Designing a minibinder against an SDR family oxidoreductase

The site on this target, an SDR family NAD(P)-dependent oxidoreductase from Pseudomonadota, poses two chemical problems: nonpolar side chains that need covering, and a strand edge whose backbone needs hydrogen-bond partners. The 67-residue starting binder meets them with a helix and a pair of strands. All structures and binding outcomes here are computed, and none has been tested by experiment.

Target: MTMTYDFSGQVALVTGSASGMGLAAARAFANAGASVALADIRADVLDAATQELAAAGHRVIGLAGDISDEAYVKSLVEQTVKTFGRLDAAFNNAGIQTPAVETADVSSEVFDHINAINLRGVWLCMKYELRMK

Starting binder: MEEKVLQPFRFIYEIAKEYGAPDAPSTLVIKLEDGKKVVIKFGNLAFMSLDEITELVIEKVEKELNQ

In silico complex, binder last:
């Protein structure tokens, strides 16, 4: 990190945040003073990540679910604002890896699953994040 | 443009650079002071410089503020 960041009084939502880049972003937001909602489909991994940040003194909540589920995404955004009073930044990082195979070898089922998360799911996140006042 | 407006975009770019480009497209939604919102879609961040993302963000923010 080459710059100093200050998000004091702000609220961030990070999807795909139980591990990897999403967790790094959530931790960095929290270290910079933000309250953070963590979202990930892996409930046990998310719970551990959320508890680690809470134990460090950060204001965090974890909300497990699948971003392809519209009701979950709506609730995720609503609960974030209900808990912290605002939403200033949302990093829609959740997604699944594309398979390391030739394009012609990707099954329709795998393609549809990828798009349900990486396309429709990200769109659902933007929909509710943009609707929130 | 105020540095405060650019911070979340630069912040995410620096984190993405450390971890490499995400396997899937990522987006960042930022709420501005007047309540308007800006969406930045990150394609393959491995191909974008900090200057390129900064220019994209300035353009999008100025467009949103002038509507």
């Amino acid at each position: 990190m080459t710059m100093t960041y200050d998000f004091s009084g702000q609220v961030a939502l990070v999807t795909g945040s139980a591990s990897g880049m999403g967790l790094a972003a959530a931790r960095a937001f929290a270290n910079a003073g933000a309250s953070v909602a963590l979202a990930d489909i892996r409930a046990d991994v998310l719970d551990a990540a959320t508890q680690e940040l809470a134990a460090a003194g950060h204001r965090v909540i974890g909300l497990a679910g699948d971003i392809s589920d519209e009701a979950y995404v709506k609730s995720l955004v609503e609960q974030t604002v209900k808990t912290f009073g605002r939403l200033d930044a949302a990093f829609n990082n959740a997604g699944i890896q594309t398979p390391a195979v030739e394009t012609a070898d990707v099954s329709s089922e795998v393609f549809d699953h990828i798009n349900a998360i990486n396309l429709r799911g990200v769109w659902l996140c933007m929909k509710y994040e943009l609707r929130m006042k | 443009m105020e540095e405060k407006v650019l911070q979340p975009f630069r912040f995410i770019y620096e984190i993405a650079k450390e971890y490499g480009a995400p396997d899937a497209p990522s987006t960042l939604v930022i709420k501005l002071e007047d309540g308007k919102k800006v969406v930045i879609k990150f394609g393959n961040l491995a191909f974008m410089s900090l200057d390129e993302i900064t220019e994209l963000v300035i353009e999008k923010v100025e467009k949103e503020l002038n509507q």

Each trial mutates the template, the best design so far, and is compared with it. Target residues are labelled as such; all others are the binder's.

1. R10E+E14Q+L28A. In the first helix, R10 rests on target M3 and E14 hydrogen-bonds to target T2 and Y5; on the first strand, L28 packs against target F91. Predicted binding is reduced. All three replacements only graze the target, so lost hydrogen bonds and lost packing could both contribute.

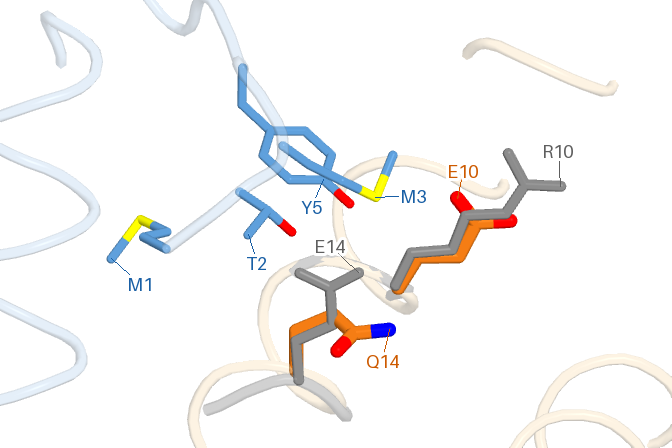
R10E and E14Q near target M1, T2, M3 and Y5, with old side chains gray, new ones orange and target residues blue. These views use one predicted model apiece and draw its polar contacts as dashes; the description keeps to bonds found in a majority of the models.

2. F11Y+A24L. Helix residue F11 sits among target M1, Y5, F7, A28 and F29, while loop residue A24 brushes target N118. The calculation disfavors the pair. L24 reaches target G95 and I96, and Y11 hydrogen-bonds to the backbone of target A28 but leaves F29. A hydroxyl may suit this nonpolar pocket poorly.

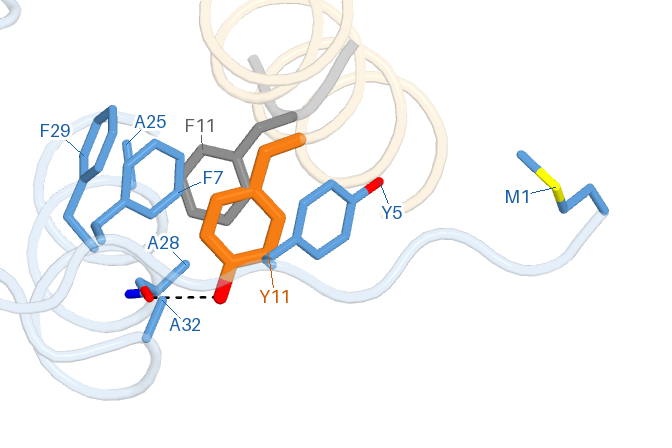
F11Y among target Y5, F7, A28, F29 and A32.

3. F11N+V29F. F11 occupies that pocket, and V29 pairs its backbone with target A90. This design is far less likely to bind, by the model. F29 adds packing, but the binder shifts and N11 touches only target A28. Emptying the pocket and crowding the strand are both plausible causes.

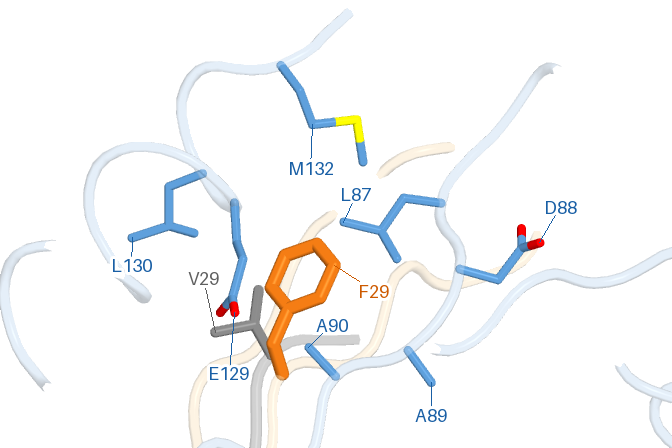
V29F beside target A89, A90, E129, L130 and M132.

4. F11M+D23N+K31A. Besides the pocket residue, this replaces D23, hydrogen-bonded to target Q97, and K31, backbone-paired with target D88. The variant outperforms in silico and becomes the template. M11 holds target Y5, F7, A28 and F29, perhaps because a flexible nonpolar chain fits them well. N23 loses contact, A31 keeps the pairing, and K4 gains a salt bridge to target D88. The credit cannot be divided.

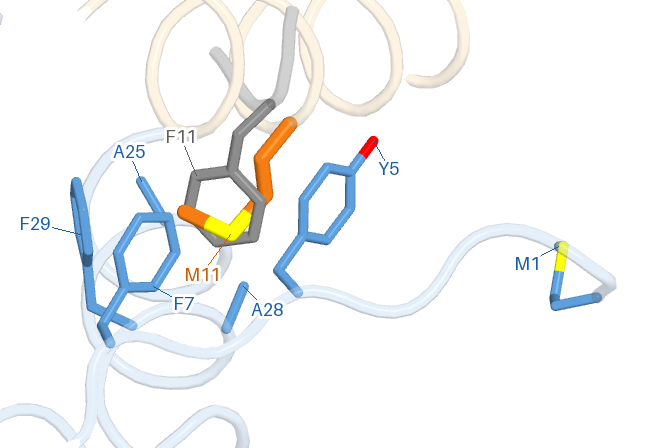
F11M among target Y5, F7, A28 and F29.

5. M11A+V29N+I30Y. M11 fills the pocket, V29 pairs with target A90, and I30 leans on target A89. These mutations are expected to reduce affinity. N29 and Y30 add hydrogen bonds to target E129 and Q10, respectively, but A11 reaches only target Y5. The new polar contacts probably cannot offset a vacant pocket.

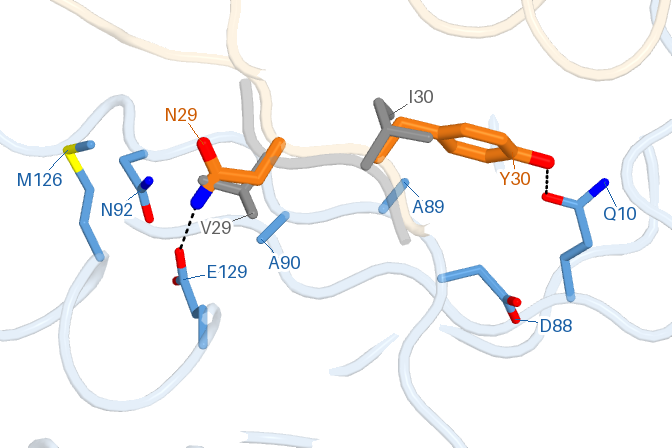
V29N and I30Y near target Q10, A89, A90 and E129.

6. K37W+V39W. Both second-strand residues touch target L130, and K37 also hydrogen-bonds to the backbone of target L130 and M132. Predicted binding is essentially unchanged, so the template stays. W37 reaches target L87 but drops the M132 bond, while W39 moves onto target M126. The extra bulk seems merely to exchange contacts.

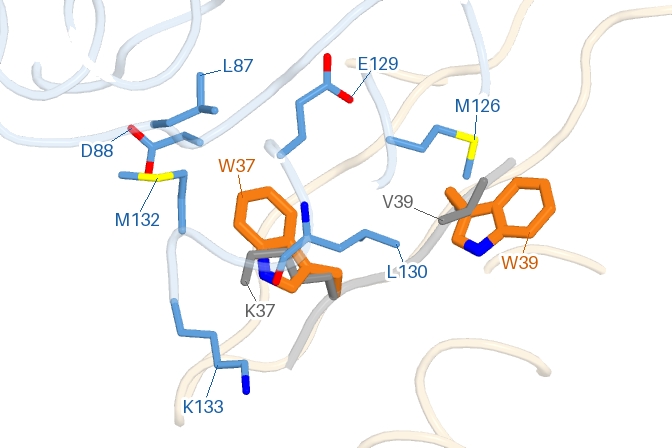
K37W and V39W beside target L87, M126, L130 and M132.

7. S26A+L28P+A31K. S26 and L28 flank target F91, and A31 pairs with target D88. The design underperforms in silico. A26 and K31 preserve their contacts, but P28 leaves target F91, and K4 loses its salt bridge. Proline, lacking a backbone NH, also suits strands poorly, making it a likely contributor.

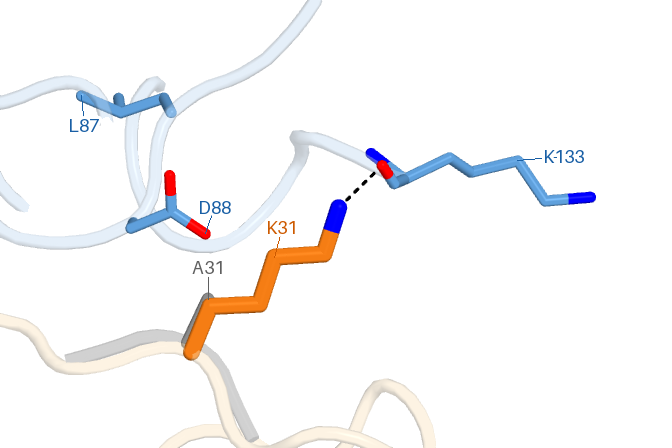
A31K beside target L87, D88 and K133.

8. E18Q+Y19W. Late in the helix, E18 has no lasting contact and Y19 covers target G20, M21 and A24. The calculation shows no clear preference, and the template is retained. Q18 remains free, while W19 still covers target G20 and M21, suggesting that either ring serves.

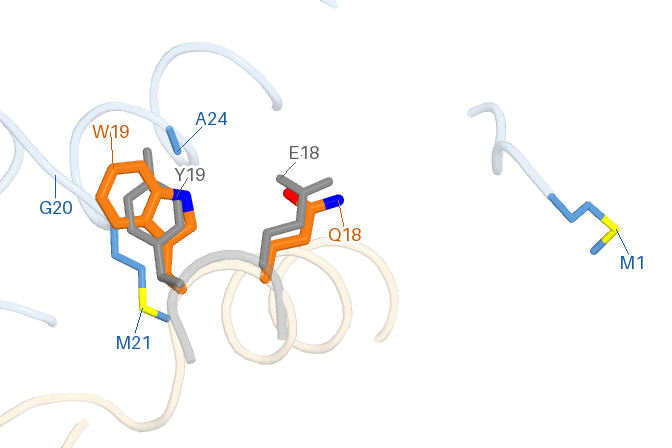
E18Q and Y19W near target G20, M21 and A24.

9. M11S+A31I. M11 lies against target Y5, F7, A28 and F29, and A31 against target D88. Predicted binding is sharply reduced. The model finds no reliable placement for the binder, so there are no contacts to interpret. A small polar serine in the pocket is a reasonable suspect, though I31 may share responsibility.

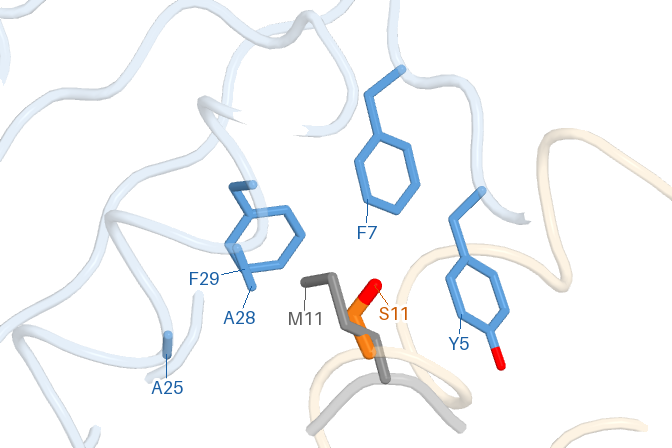
M11S with target Y5, F7, A28 and F29.

10. E14Q+T27N+F42Q. E14 now touches target M3, T27 hydrogen-bonds to target N92 and touches M126, and loop residue F42 meets target F91. By the model, the variant is about as likely to bind, and it is not adopted. Q14 hydrogen-bonds to target Y5, while N27 and Q42 keep their predecessors' partners, which may explain the tolerance.

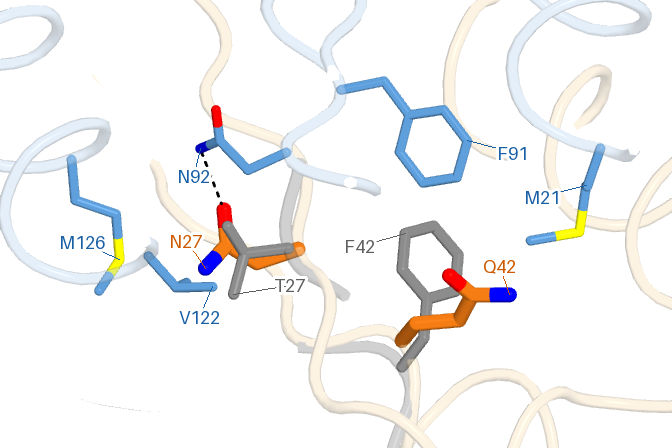
T27N and F42Q near target F91, N92 and M126.

11. K4M+I15L+Y19F. K4 forms a salt bridge with target D88 but lies near the like-charged target R86; I15 touches target A24 and A25, and Y19 covers target G20, M21 and A24. Expected affinity hardly moves, leaving the template in place. M4 disengages, L15 adds target M21, and F19 retains the tyrosine's contacts. Neither the salt bridge nor the hydroxyl appears essential.

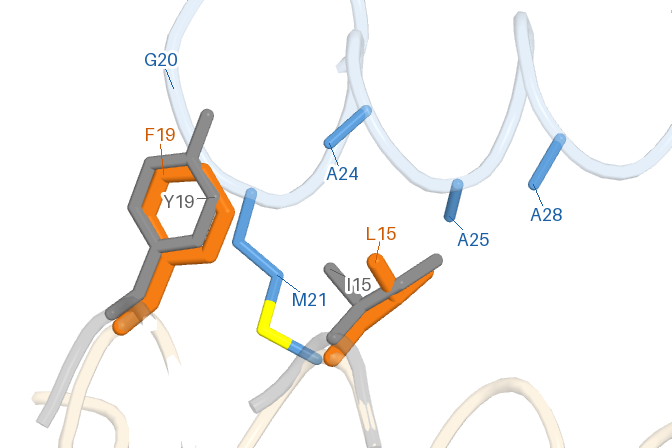
I15L and Y19F against target G20, M21, A24 and A25.

12. Q7R+L28G+K37Q. Q7 contacts target Y5, D6 and F7, L28 covers target F91, and K37 engages target E129, L130 and M132. The calculation strongly disfavors this combination. R7 keeps the glutamine's contacts, but G28 uncovers target F91 and Q37 loses the backbone hydrogen bonds. Glycine may also loosen the strand.

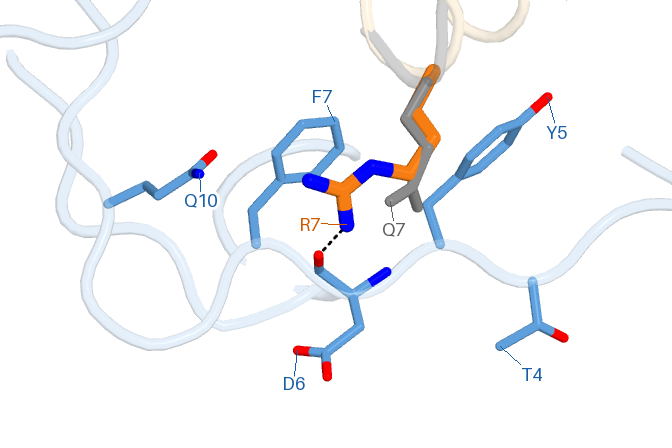
Q7R beside target Y5, D6 and F7.

13. K4R+P8I+A16K. Along the helix, K4 lies by target R86 and D88, P8 touches target F7 and F29, and A16 touches target M21. Predicted binding is improved, and this becomes the template. R4 switches to a hydrogen bond with target Q10, K16 stays on target M21, and I8 adds target A89. Fuller nonpolar packing and a helix freed of proline could both help, though no mutation is isolated.

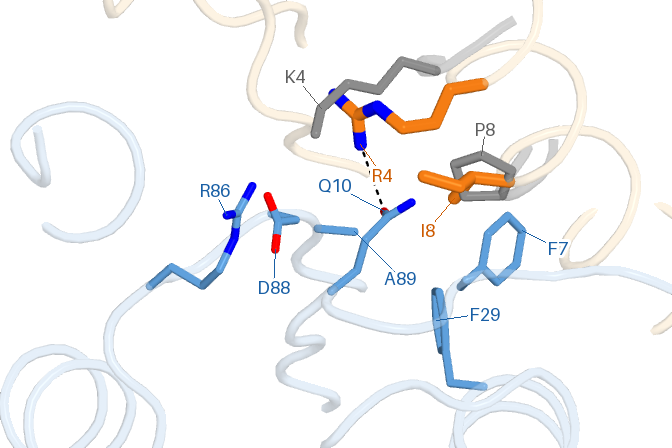
K4R and P8I near target F7, Q10, F29, D88 and A89.

14. V29M+I30M+K37R. V29 pairs with target A90 and touches E129 and L130, I30 skims target D88 and A89, and K37 bonds to the backbone of target L130 and M132. The variant performs comparably in silico and is set aside. M29 keeps the pairing, M30 stays peripheral, and R37 bonds to the backbone of target E129 and M132, apparently an even trade.

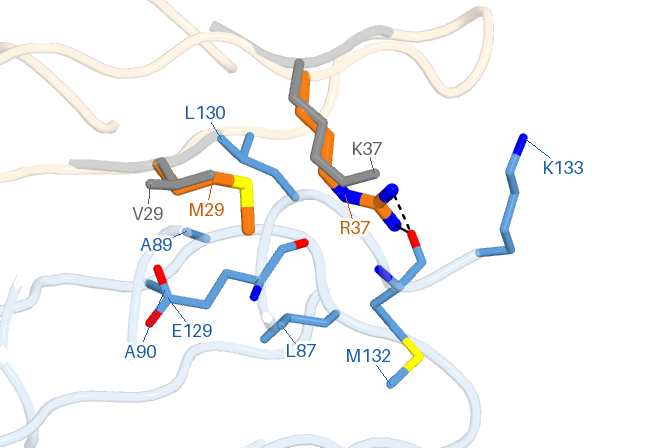
V29M and K37R near target A90, E129, L130 and M132.

15. I8R+R10A+A31V. I8 nestles against target F7, F29 and A89, R10 only brushes target Y5, and A31 pairs with target D88. A large reduction in affinity is expected. A10 and V31 change little, whereas R8 gives up target F29 and A89 and hydrogen-bonds to the backbone of target D88. Charge in this nonpolar patch is the likeliest cost.

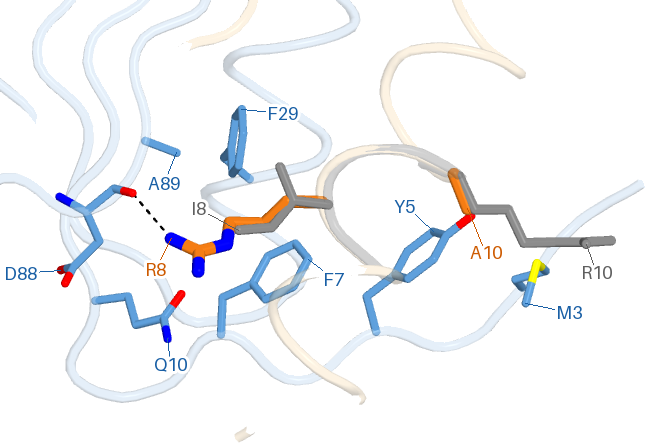
I8R and R10A near target Y5, F7, F29, D88 and A89.

16. M11H+L28A. M11 fills its pocket and L28 rests on target F91. Binding becomes much less likely, by the model. H11 keeps target Y5 and A28 but loses both F7 and F29, and A28 of the binder hardly reaches target F91. Two hydrophobic anchors seem to weaken together.

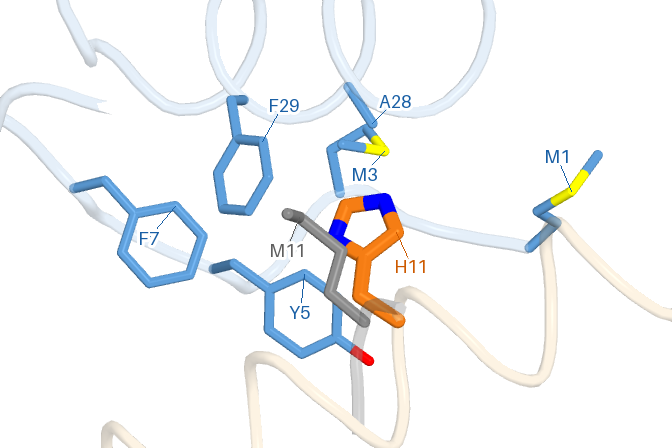
M11H among target Y5, F7, A28 and F29.

17. I8V+R10Q+L28N. I8 contacts target F7, F29 and A89, R10 grazes target Y5, and L28 meets target F91. The design underperforms badly in silico. V8 loses target A89, Q10 of the binder stays marginal, and N28 still touches target F91. These modest contact changes do not explain so large a drop, but burying a polar amide against an aromatic ring might.

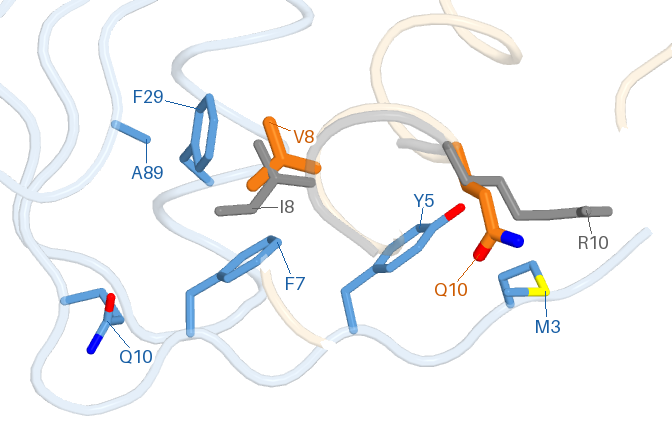
I8V and R10Q near target Y5, F7, F29 and A89.

18. L28V+K37M+F42Y. L28 lies on target F91, K37 bonds to the backbone of target L130 and M132, and F42 now makes no stable contact. Predicted binding is reduced. V28 still reaches target F91 and Y42 remains free, while M37 packs but cannot form the lysine's hydrogen bonds. That loss or the shorter valine could be responsible.

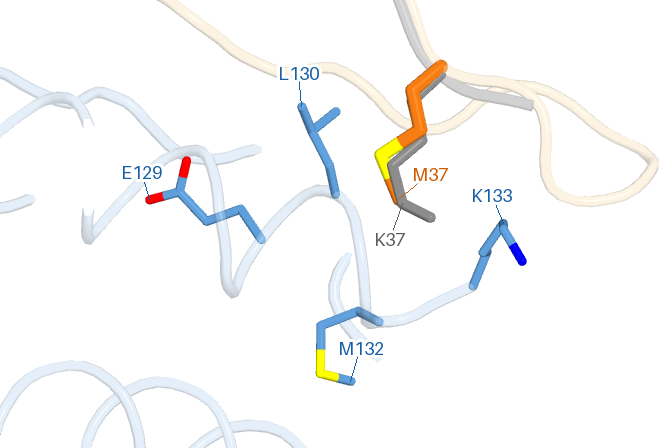
K37M beside target E129, L130, M132 and K133.

19. E2M+T27S. E2, at the start of the helix, has no consistent contact, and T27 binds target N92 through backbone pairing and a further hydrogen bond. The pair is expected to enhance affinity and is carried forward. M2 remains free and S27 keeps both interactions. Elsewhere, K16 gains target F91 and K41 gains target M126, while R4 and M11 each lose a hydrogen bond. A subtle repacking may help, but the contacts give no clear explanation.

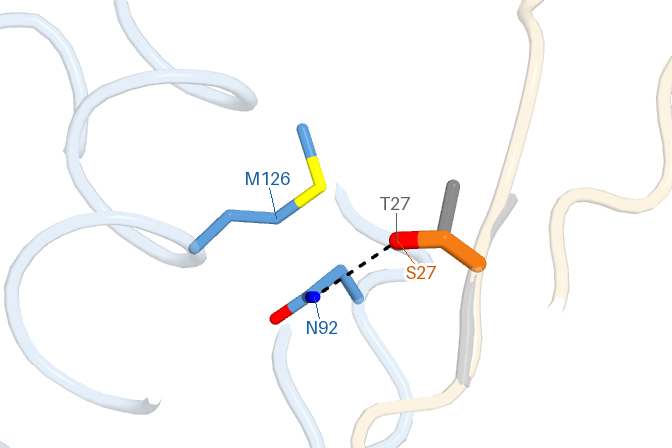
T27S beside target N92 and M126.

The best design overall comes from trial 19 and carries E2M+K4R+P8I+F11M+A16K+D23N+T27S+K31A. Its interface is modelled with confidence, and it is far more likely to bind than the starting design, by the model.

Final binder: MMERVLQIFRMIYEIKKEYGAPNAPSSLVIALEDGKKVVIKFGNLAFMSLDEITELVIEKVEKELNQ

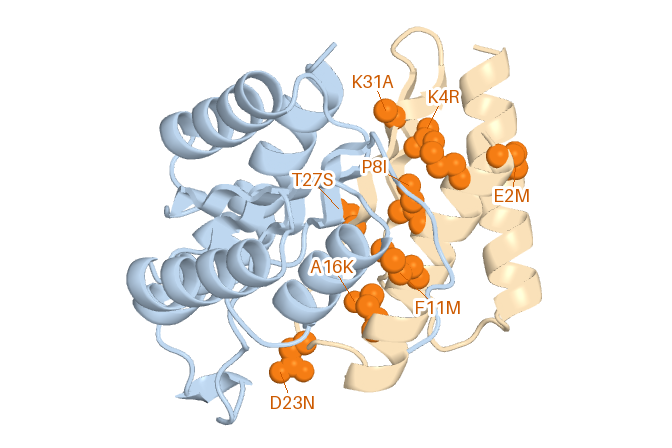
The final complex, with the target pale blue, the binder pale orange and side chains that differ from the start as orange spheres.

For this target, the predictions favor a nonpolar helix face beside a paired strand. Position 11 suits methionine, filling the pocket of target Y5, F7, A28 and F29, and position 8 suits isoleucine, reaching target F7, F29 and A89. I12, I15 and an aromatic residue at 19 extend the cover toward target M21. Leucine is preferred at 28, against target F91: every design that replaced it fared worse, although always with other mutations present.

Positions 27, 29 and 31 pair with the backbone of target N92, A90 and D88, and the favored design uses compact serine, valine and alanine there. At 37, the model accepts lysine, arginine or tryptophan, each able to hydrogen-bond to the backbone around target L130. The calculations argue against small or polar residues at 11, charge at 8, shortening or making polar the side chain at 28, and giving up nonpolar packing to gain a hydrogen bond.